Interviewer: The target is 3-oxoacyl-ACP reductase from Pseudomonadota: MQELSMNKQDCETAVITGAAGEIPAAIAKRFHDRNIRLLLSDISMEALTPLVESLGGEQSCYGMMQDVSKAEDAERLALKCQEIFGKVDYIVTAAGLYQHLPLGEIGVSEWRNSLAINLDGVFYTIQALRPLLSHRSSIVNLASLAGQRGSINHTPYATAKGGVLTLTRSLAQELSPLTRVNAVSPGLIDTRMMKSLDEIKRQNMIDSTPLQRLGRPDEVASVVDFLCSDAASYITGEAIQVNGGLYIN

The starting nanobody, numbered sequentially along its chain, is: QVQLQESGGGSVQAGGSLKLSCAASGRSISDLNMGWFRQAPGQDREFVATIRFNDGTLYADSVKGRFTISRDNAKNTGYLQMNSLKPEDTAVYYCAAVDAGKGFRLSGVEYWGQGTQVTVSS

Predicted starting complex, target first:
């Protein structure tokens, strides 16, 4: 059966934004292993191209540049999706910008840029792809622990990610019954950024986590994959926290 | 068995308007994703616009803001209103459709009309 379905109208399709990031790349790999055809976007084609090639190239995976803060780039993404797939079954909004910005040091442009990327970009992408949503589609927005509880010295990011949680709830209601809309809120995940912290700081973060380790990118990706499966058919408007118990509410 | 018949083509001056119709028979258009492709001489068919089962619409960049796709389920007919026409809009326009459960794209079209000529003179 699998051989008969290659390059077929019936194949499931997905769009992933910010796909060169470590968490979204793990999501793309899981979707690829399920024979889901992919359209990946990122602001850096240099970072994105190796991932696209590793996932089979234009037999199964397409890549394009997107600045998510630009509504017109989301419109180009939707036209590409229409051209290559004509529908979208799964949308994963995973582009983000995380900056250390103490309150007294936040400039207006930094505030606006963080909201534009982390919040407005989610809206632009989903709005542009909305006409292409299939009968049994699923949207997963990457939020953050910071959106759930706030984050010292990361107020613009935390604010935007809190907005993503509310946006998820609104769209879950509006796009029902054909489209489910959920969020995933990762905590401390073992990424390049976390590896660059000094040893004491990294250990303090681990010590504060009930599971006594950082999560792996694939541990977030597996939850996204679940939300994009029939196993989650009665879940919409939800935010699943993947943080090893670091924040419990 | 679905059949699509286009009408409303013709010649106009640049800046003018035309309205194309696509009458369907054999199935209700409410169960289809419908749209338009166009083909200029020596070119491949290109996407123009689609209206999906959920009434969602999408337009090619080259026509966005100038063209409006719509449908009338009671008449089993789709429409393409073309305003502010330019010489580069000159083409044969094809109505196309697929089952509502499928993606609307060139390689996957299940039903084609015979085409209607649109000519836009300078």

Designer: All structures and binding changes here are predicted, not measured.

Interviewer: What's the effect of the binder mutations R52F, N54Q, G56Q and K102H?

Designer: In CDR2, R52 hydrogen-bonds to the target's G86 and P131 backbones, while N54 and G56 graze its R130 and P131. CDR3's K102 brushes target Q9 and D10. The predicted effect is strongly negative. No reliable pose emerges, so no single mutation can be blamed.

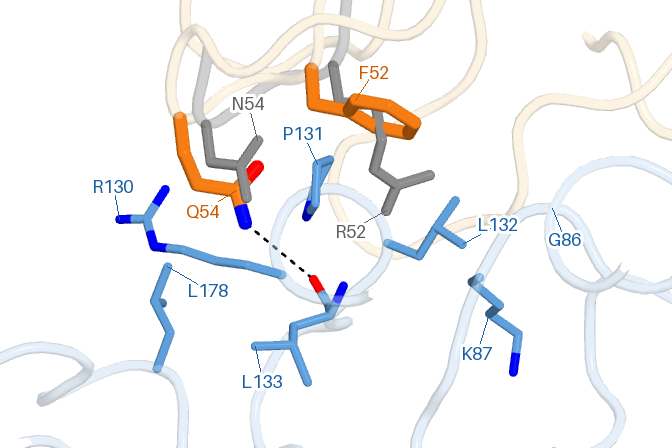
R52F and N54Q near target G86 and P131, with old side chains gray, new ones orange and target residues blue. Here and below, any dashes link polar atoms that lie close in one sampled model; the text goes by what most predictions agree on, which may be fewer bonds.

Interviewer: If the binder carried F53H, T57I, L58E and G103N, would binding get stronger?

Designer: F53 rests against target H135 and L178, and L58 against Q82; T57 and G103 make only glancing contact. No, it is predicted to weaken greatly. The placement is uncertain, but making two hydrophobic contact residues polar may cost packing.

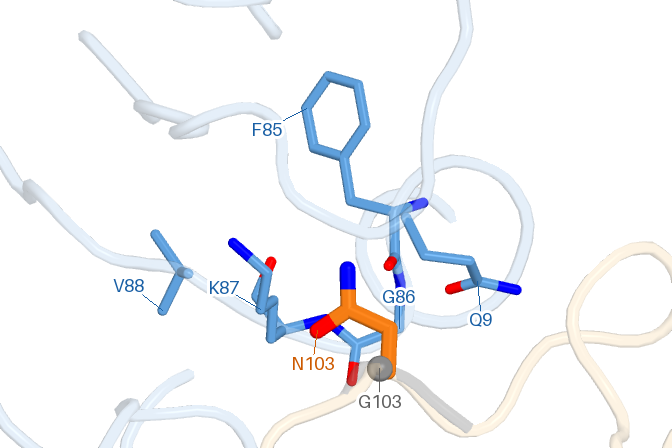
G103N overlaid on the parent's pose, near target Q9 and G86.

Interviewer: Would I regret ordering G56S with T57S?

Designer: Both original residues skim target P131. Probably; predicted binding gets much worse. There is no dependable pose, and such light contacts don't explain the loss.

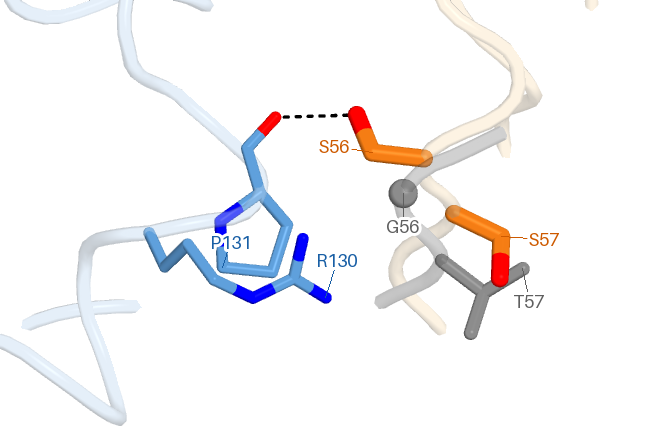
G56S and T57S beside target R130 and P131.

Interviewer: Do G101I and F104P render the binder less effective?

Designer: In CDR3, G101 grazes target H135, and F104's backbone hydrogen-bonds to target Q82 and G86. Yes, far less effective in the prediction, with no clear pose. Proline lacks an amide hydrogen and restricts the backbone, which could disrupt that bonding.

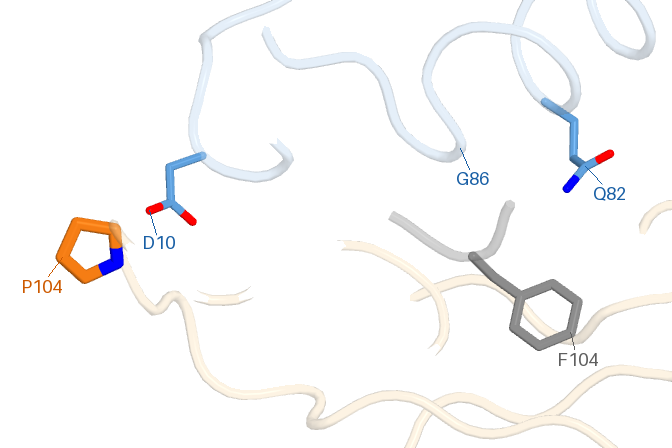
F104P overlaid on the parent's pose, near target Q82 and G86.

Interviewer: Are R52W, L58Y, K102H and S107N likely to strengthen binding?

Designer: R52 and L58 lean on target L132 and Q82 respectively, K102 hardly reaches the target, and S107 has no lasting contact. No, they are expected to weaken it sharply. The pose is unresolved; the bulkier rings may crowd the CDR2 interface.

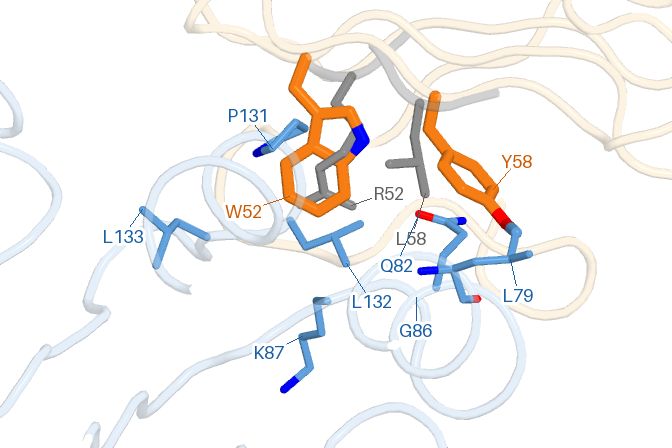
R52W and L58Y near target Q82, P131 and L132.

Interviewer: What's the effect of G101A with F104Y?

Designer: G101 lies by target H135, and F104 holds target Q82 and G86 through its backbone. Strongly negative, as computed, with no trustworthy placement. Tyrosine could make the same backbone bonds, so the contacts leave this unexplained.

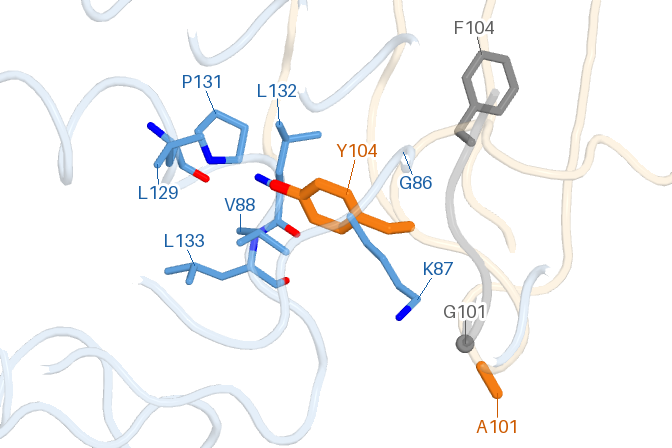
F104Y and G101A overlaid on the parent's pose, near target G86, K87 and P131.

Interviewer: With F53A and S107Q, would binding get stronger?

Designer: F53 covers target H135 and L178, while S107 has no steady partner. No, modelled binding falls steeply. No convincing complex forms, plausibly because alanine cannot cover the surface that the ring does.

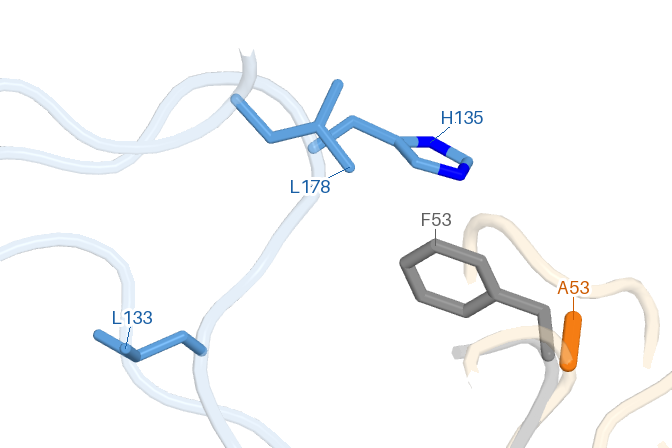
F53A overlaid on the parent's pose, near target H135 and L178.

Interviewer: Is I29V with T57K something I'd regret ordering?

Designer: I29, in CDR1, makes no consistent contact, and T57 brushes target P131. No, predicted binding improves, and this mutant becomes the parent. V29 still has no partner and K57 only brushes P131, so the contacts don't account for the gain.

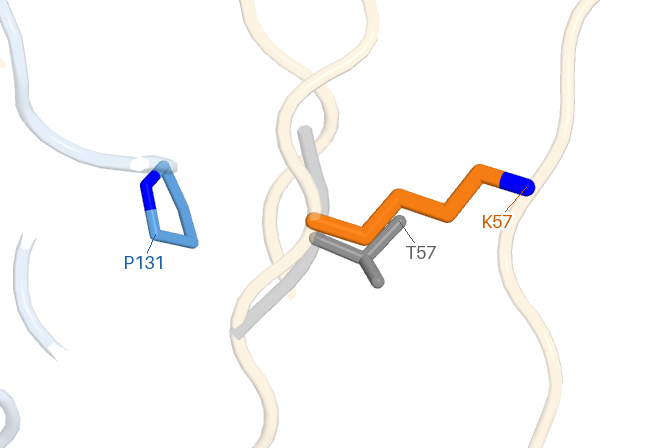
T57K beside target P131.

Interviewer: Do F53Y and K102G make this parent less effective?

Designer: F53 sits against target S134, H135 and L178, and K102 skims D10 and K87. Yes, much less effective by prediction, with no settled pose. Glycine might loosen CDR3, but the two mutations aren't separated.

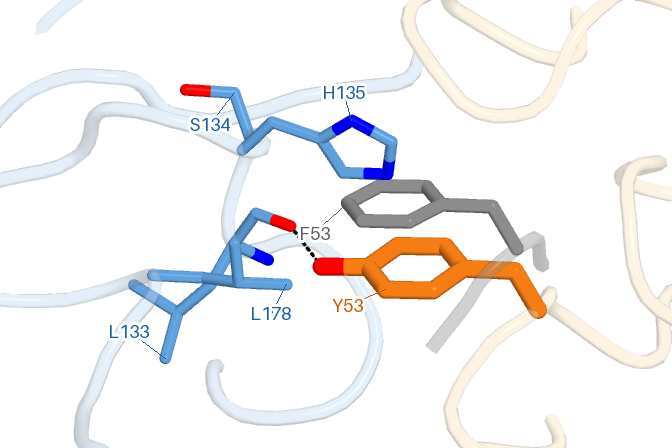
F53Y among target L133, S134, H135 and L178.

Interviewer: Is R52Y with F53Y likely to strengthen binding?

Designer: R52 bonds to the target's G86 and P131 backbones and touches L132; F53 covers the H135 patch. Yes, the predicted gain is large, making this the parent. Y52 keeps the G86 bond and packs against P131 and L132. Y53 retains H135 and L178 and bonds to the target's L133 backbone. Binder N54 also gains bonds to the target's R130 and P131 backbones.

A ring at 52 probably suits the nonpolar proline and leucine. Since the previous mutant also carries F53Y, its partner mutation evidently matters.

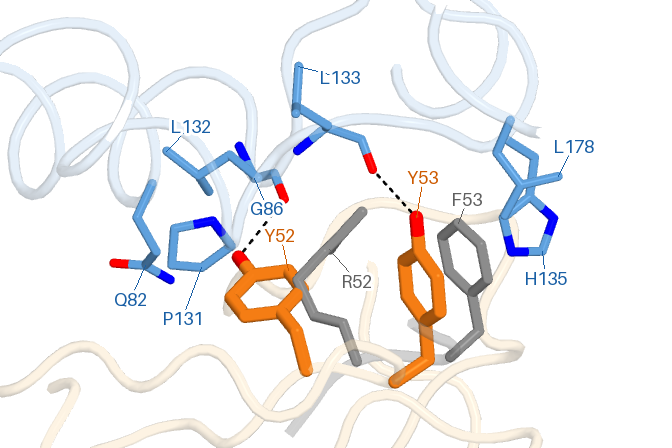
R52Y and F53Y near target G86, P131, L133 and H135.

Interviewer: What's the effect of G101E with G103R?

Designer: G101 grazes target H135, and G103's backbone now bonds to target Q9. The computed effect is strongly negative. No firm pose results; long, charged side chains may not fit where the loop has glycines.

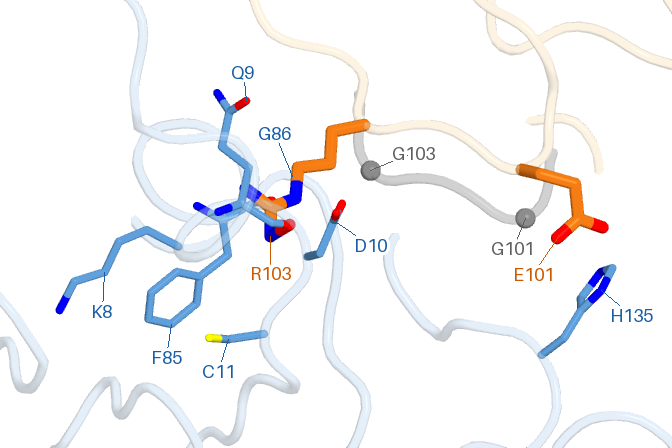
G103R and G101E near target Q9, D10 and H135.

Interviewer: If the binder carried G101F and G103S instead, would binding strengthen?

Designer: These replace the same glycines by target H135 and Q9. No, it is expected to weaken greatly, with no reliable placement. The loop may need glycine's small size or backbone freedom at one or both positions.

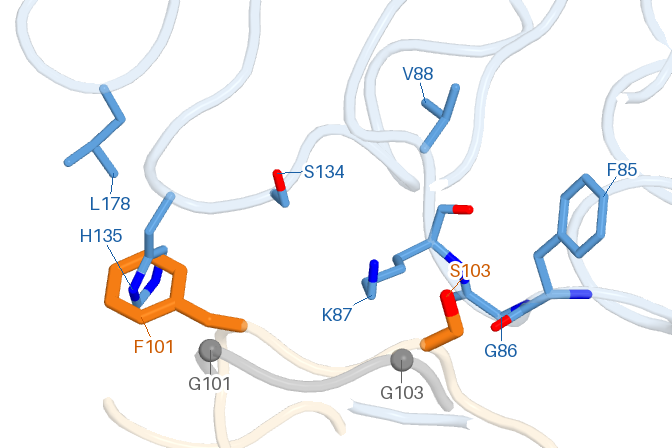
G103S and G101F overlaid on the parent's pose, near target G86 and H135.

Interviewer: Would I regret ordering Y52G with F104W?

Designer: Y52 lies against target P131 and L132, and both it and F104 bond to target G86. Probably; modelled binding is far worse. The pose is uncertain, but glycine presumably forfeits the ring's packing, and tryptophan may be too large.

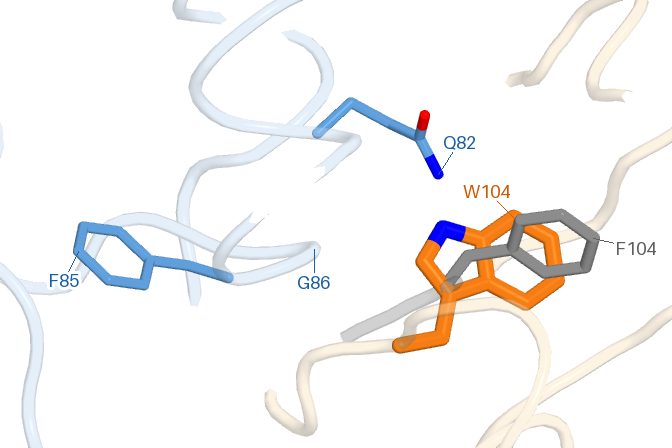
F104W near target Q82, F85 and G86.

Interviewer: Do G103Y and F104Y render the binder less effective?

Designer: G103's backbone bonds to target Q9, and F104's to Q82 and G86. Yes, far less effective as predicted, with no clear docking. Added bulk could displace this stretch of backbone.

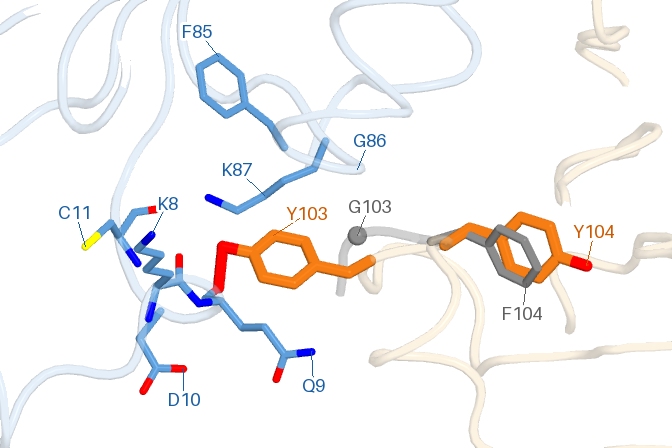
G103Y and F104Y near target Q9, F85 and G86.

Interviewer: Are Y52F, Y53F, K57I and R105N likely to strengthen binding?

Designer: The tyrosines bond to the target's G86 and L133 backbones, and K57 skims P131. CDR3's R105 bonds to the target's I84 backbone and sits near its positively charged R37. Yes, predicted binding improves, and this becomes the parent.

Both phenylalanines keep the packing without the hydroxyl bonds, and I57 still skims P131. N105 bonds to the target's E83 and I84 backbones, while binder N54 and G108 lose bonds made through their own backbones. Relieving repulsion with R37 may help, though nothing isolates R105N.

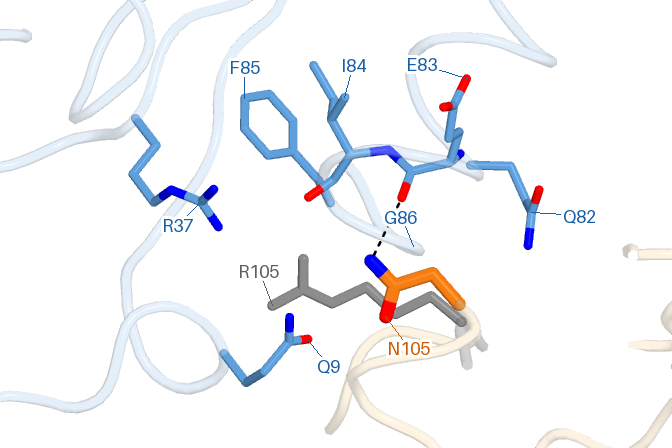
R105N near target R37, E83 and I84.

Interviewer: What's the effect of G103T with F104Y?

Designer: G103 now lightly touches target Q9 and F85 through K87, while F104 retains its backbone bonds. Strongly negative in the prediction. Y104 keeps those bonds, T103 presses against Q9 and G86, and binder N54 regains its backbone bond to target R130. However, binder N105 loses its I84 bond and E83 packing, suggesting that the extra bulk shifts the loop.

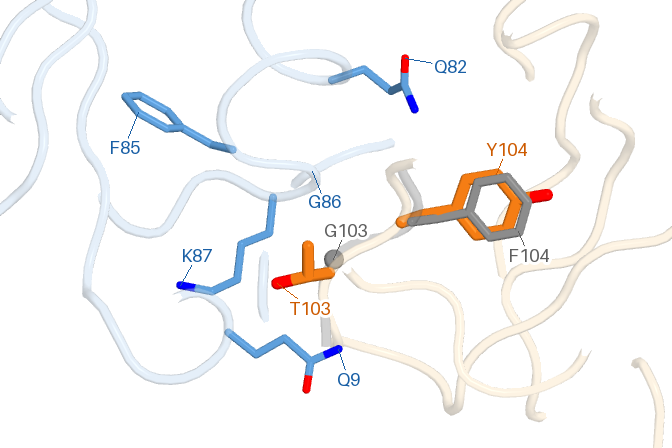
G103T and F104Y near target Q9, Q82 and G86.

Interviewer: With N105D and G108V, would binding get stronger?

Designer: N105 bonds to the target's E83 and I84 backbones, and G108 brushes its Q9. No, computed binding weakens sharply, leaving no credible pose. Aspartate's side chain cannot donate hydrogen bonds to backbone carbonyls and may repel E83, though valine could also contribute.

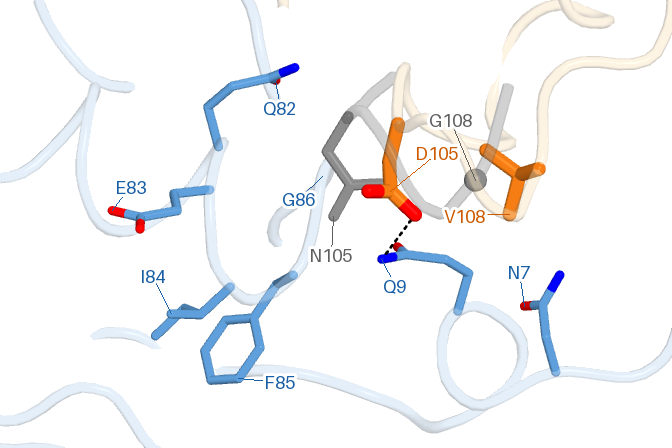
N105D and G108V near target Q9, E83 and I84.

Interviewer: Which design comes out best overall?

Designer: The current parent, which differs from the start by I29V, R52F, T57I and R105N. It is predicted to bind far better than the starting nanobody, with a confidently modelled interface: QVQLQESGGGSVQAGGSLKLSCAASGRSVSDLNMGWFRQAPGQDREFVATIFFNDGILYADSVKGRFTISRDNAKNTGYLQMNSLKPEDTAVYYCAAVDAGKGFNLSGVEYWGQGTQVTVSS

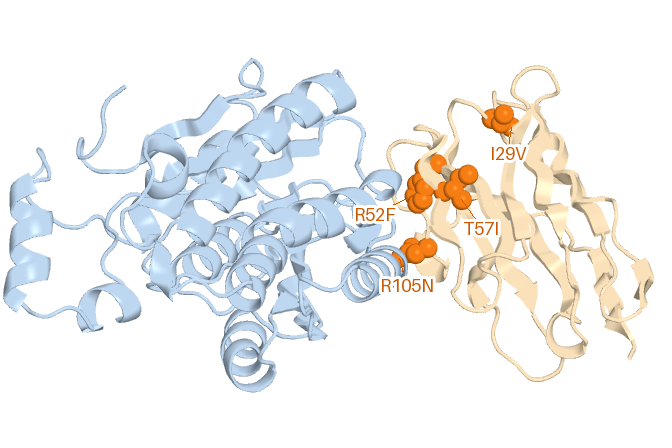
The final complex, with the target pale blue, the binder pale orange and side chains that differ from the start as orange spheres.

Interviewer: What does this target want from a binder?

Designer: The predictions favor phenylalanine or tyrosine at binder positions 52 and 53, lying against target P131 and L132, and H135 and L178, respectively. They favor neutral hydrogen-bond donors facing the target's exposed backbone, as N54 and N105 provide, alongside F104's backbone bonds to Q82 and G86. Hydrophobic F47 and L58 rest on target Q82, framework K64 forms a salt bridge with target E75, and S107 bonds to target Q9.

They disfavor replacing the binder's glycines at 56, 101 and 103, altering F104, stripping the side chain from 52 or 53, and placing a charge at 105. Every mutant combines mutations, so each of these preferences is an inference.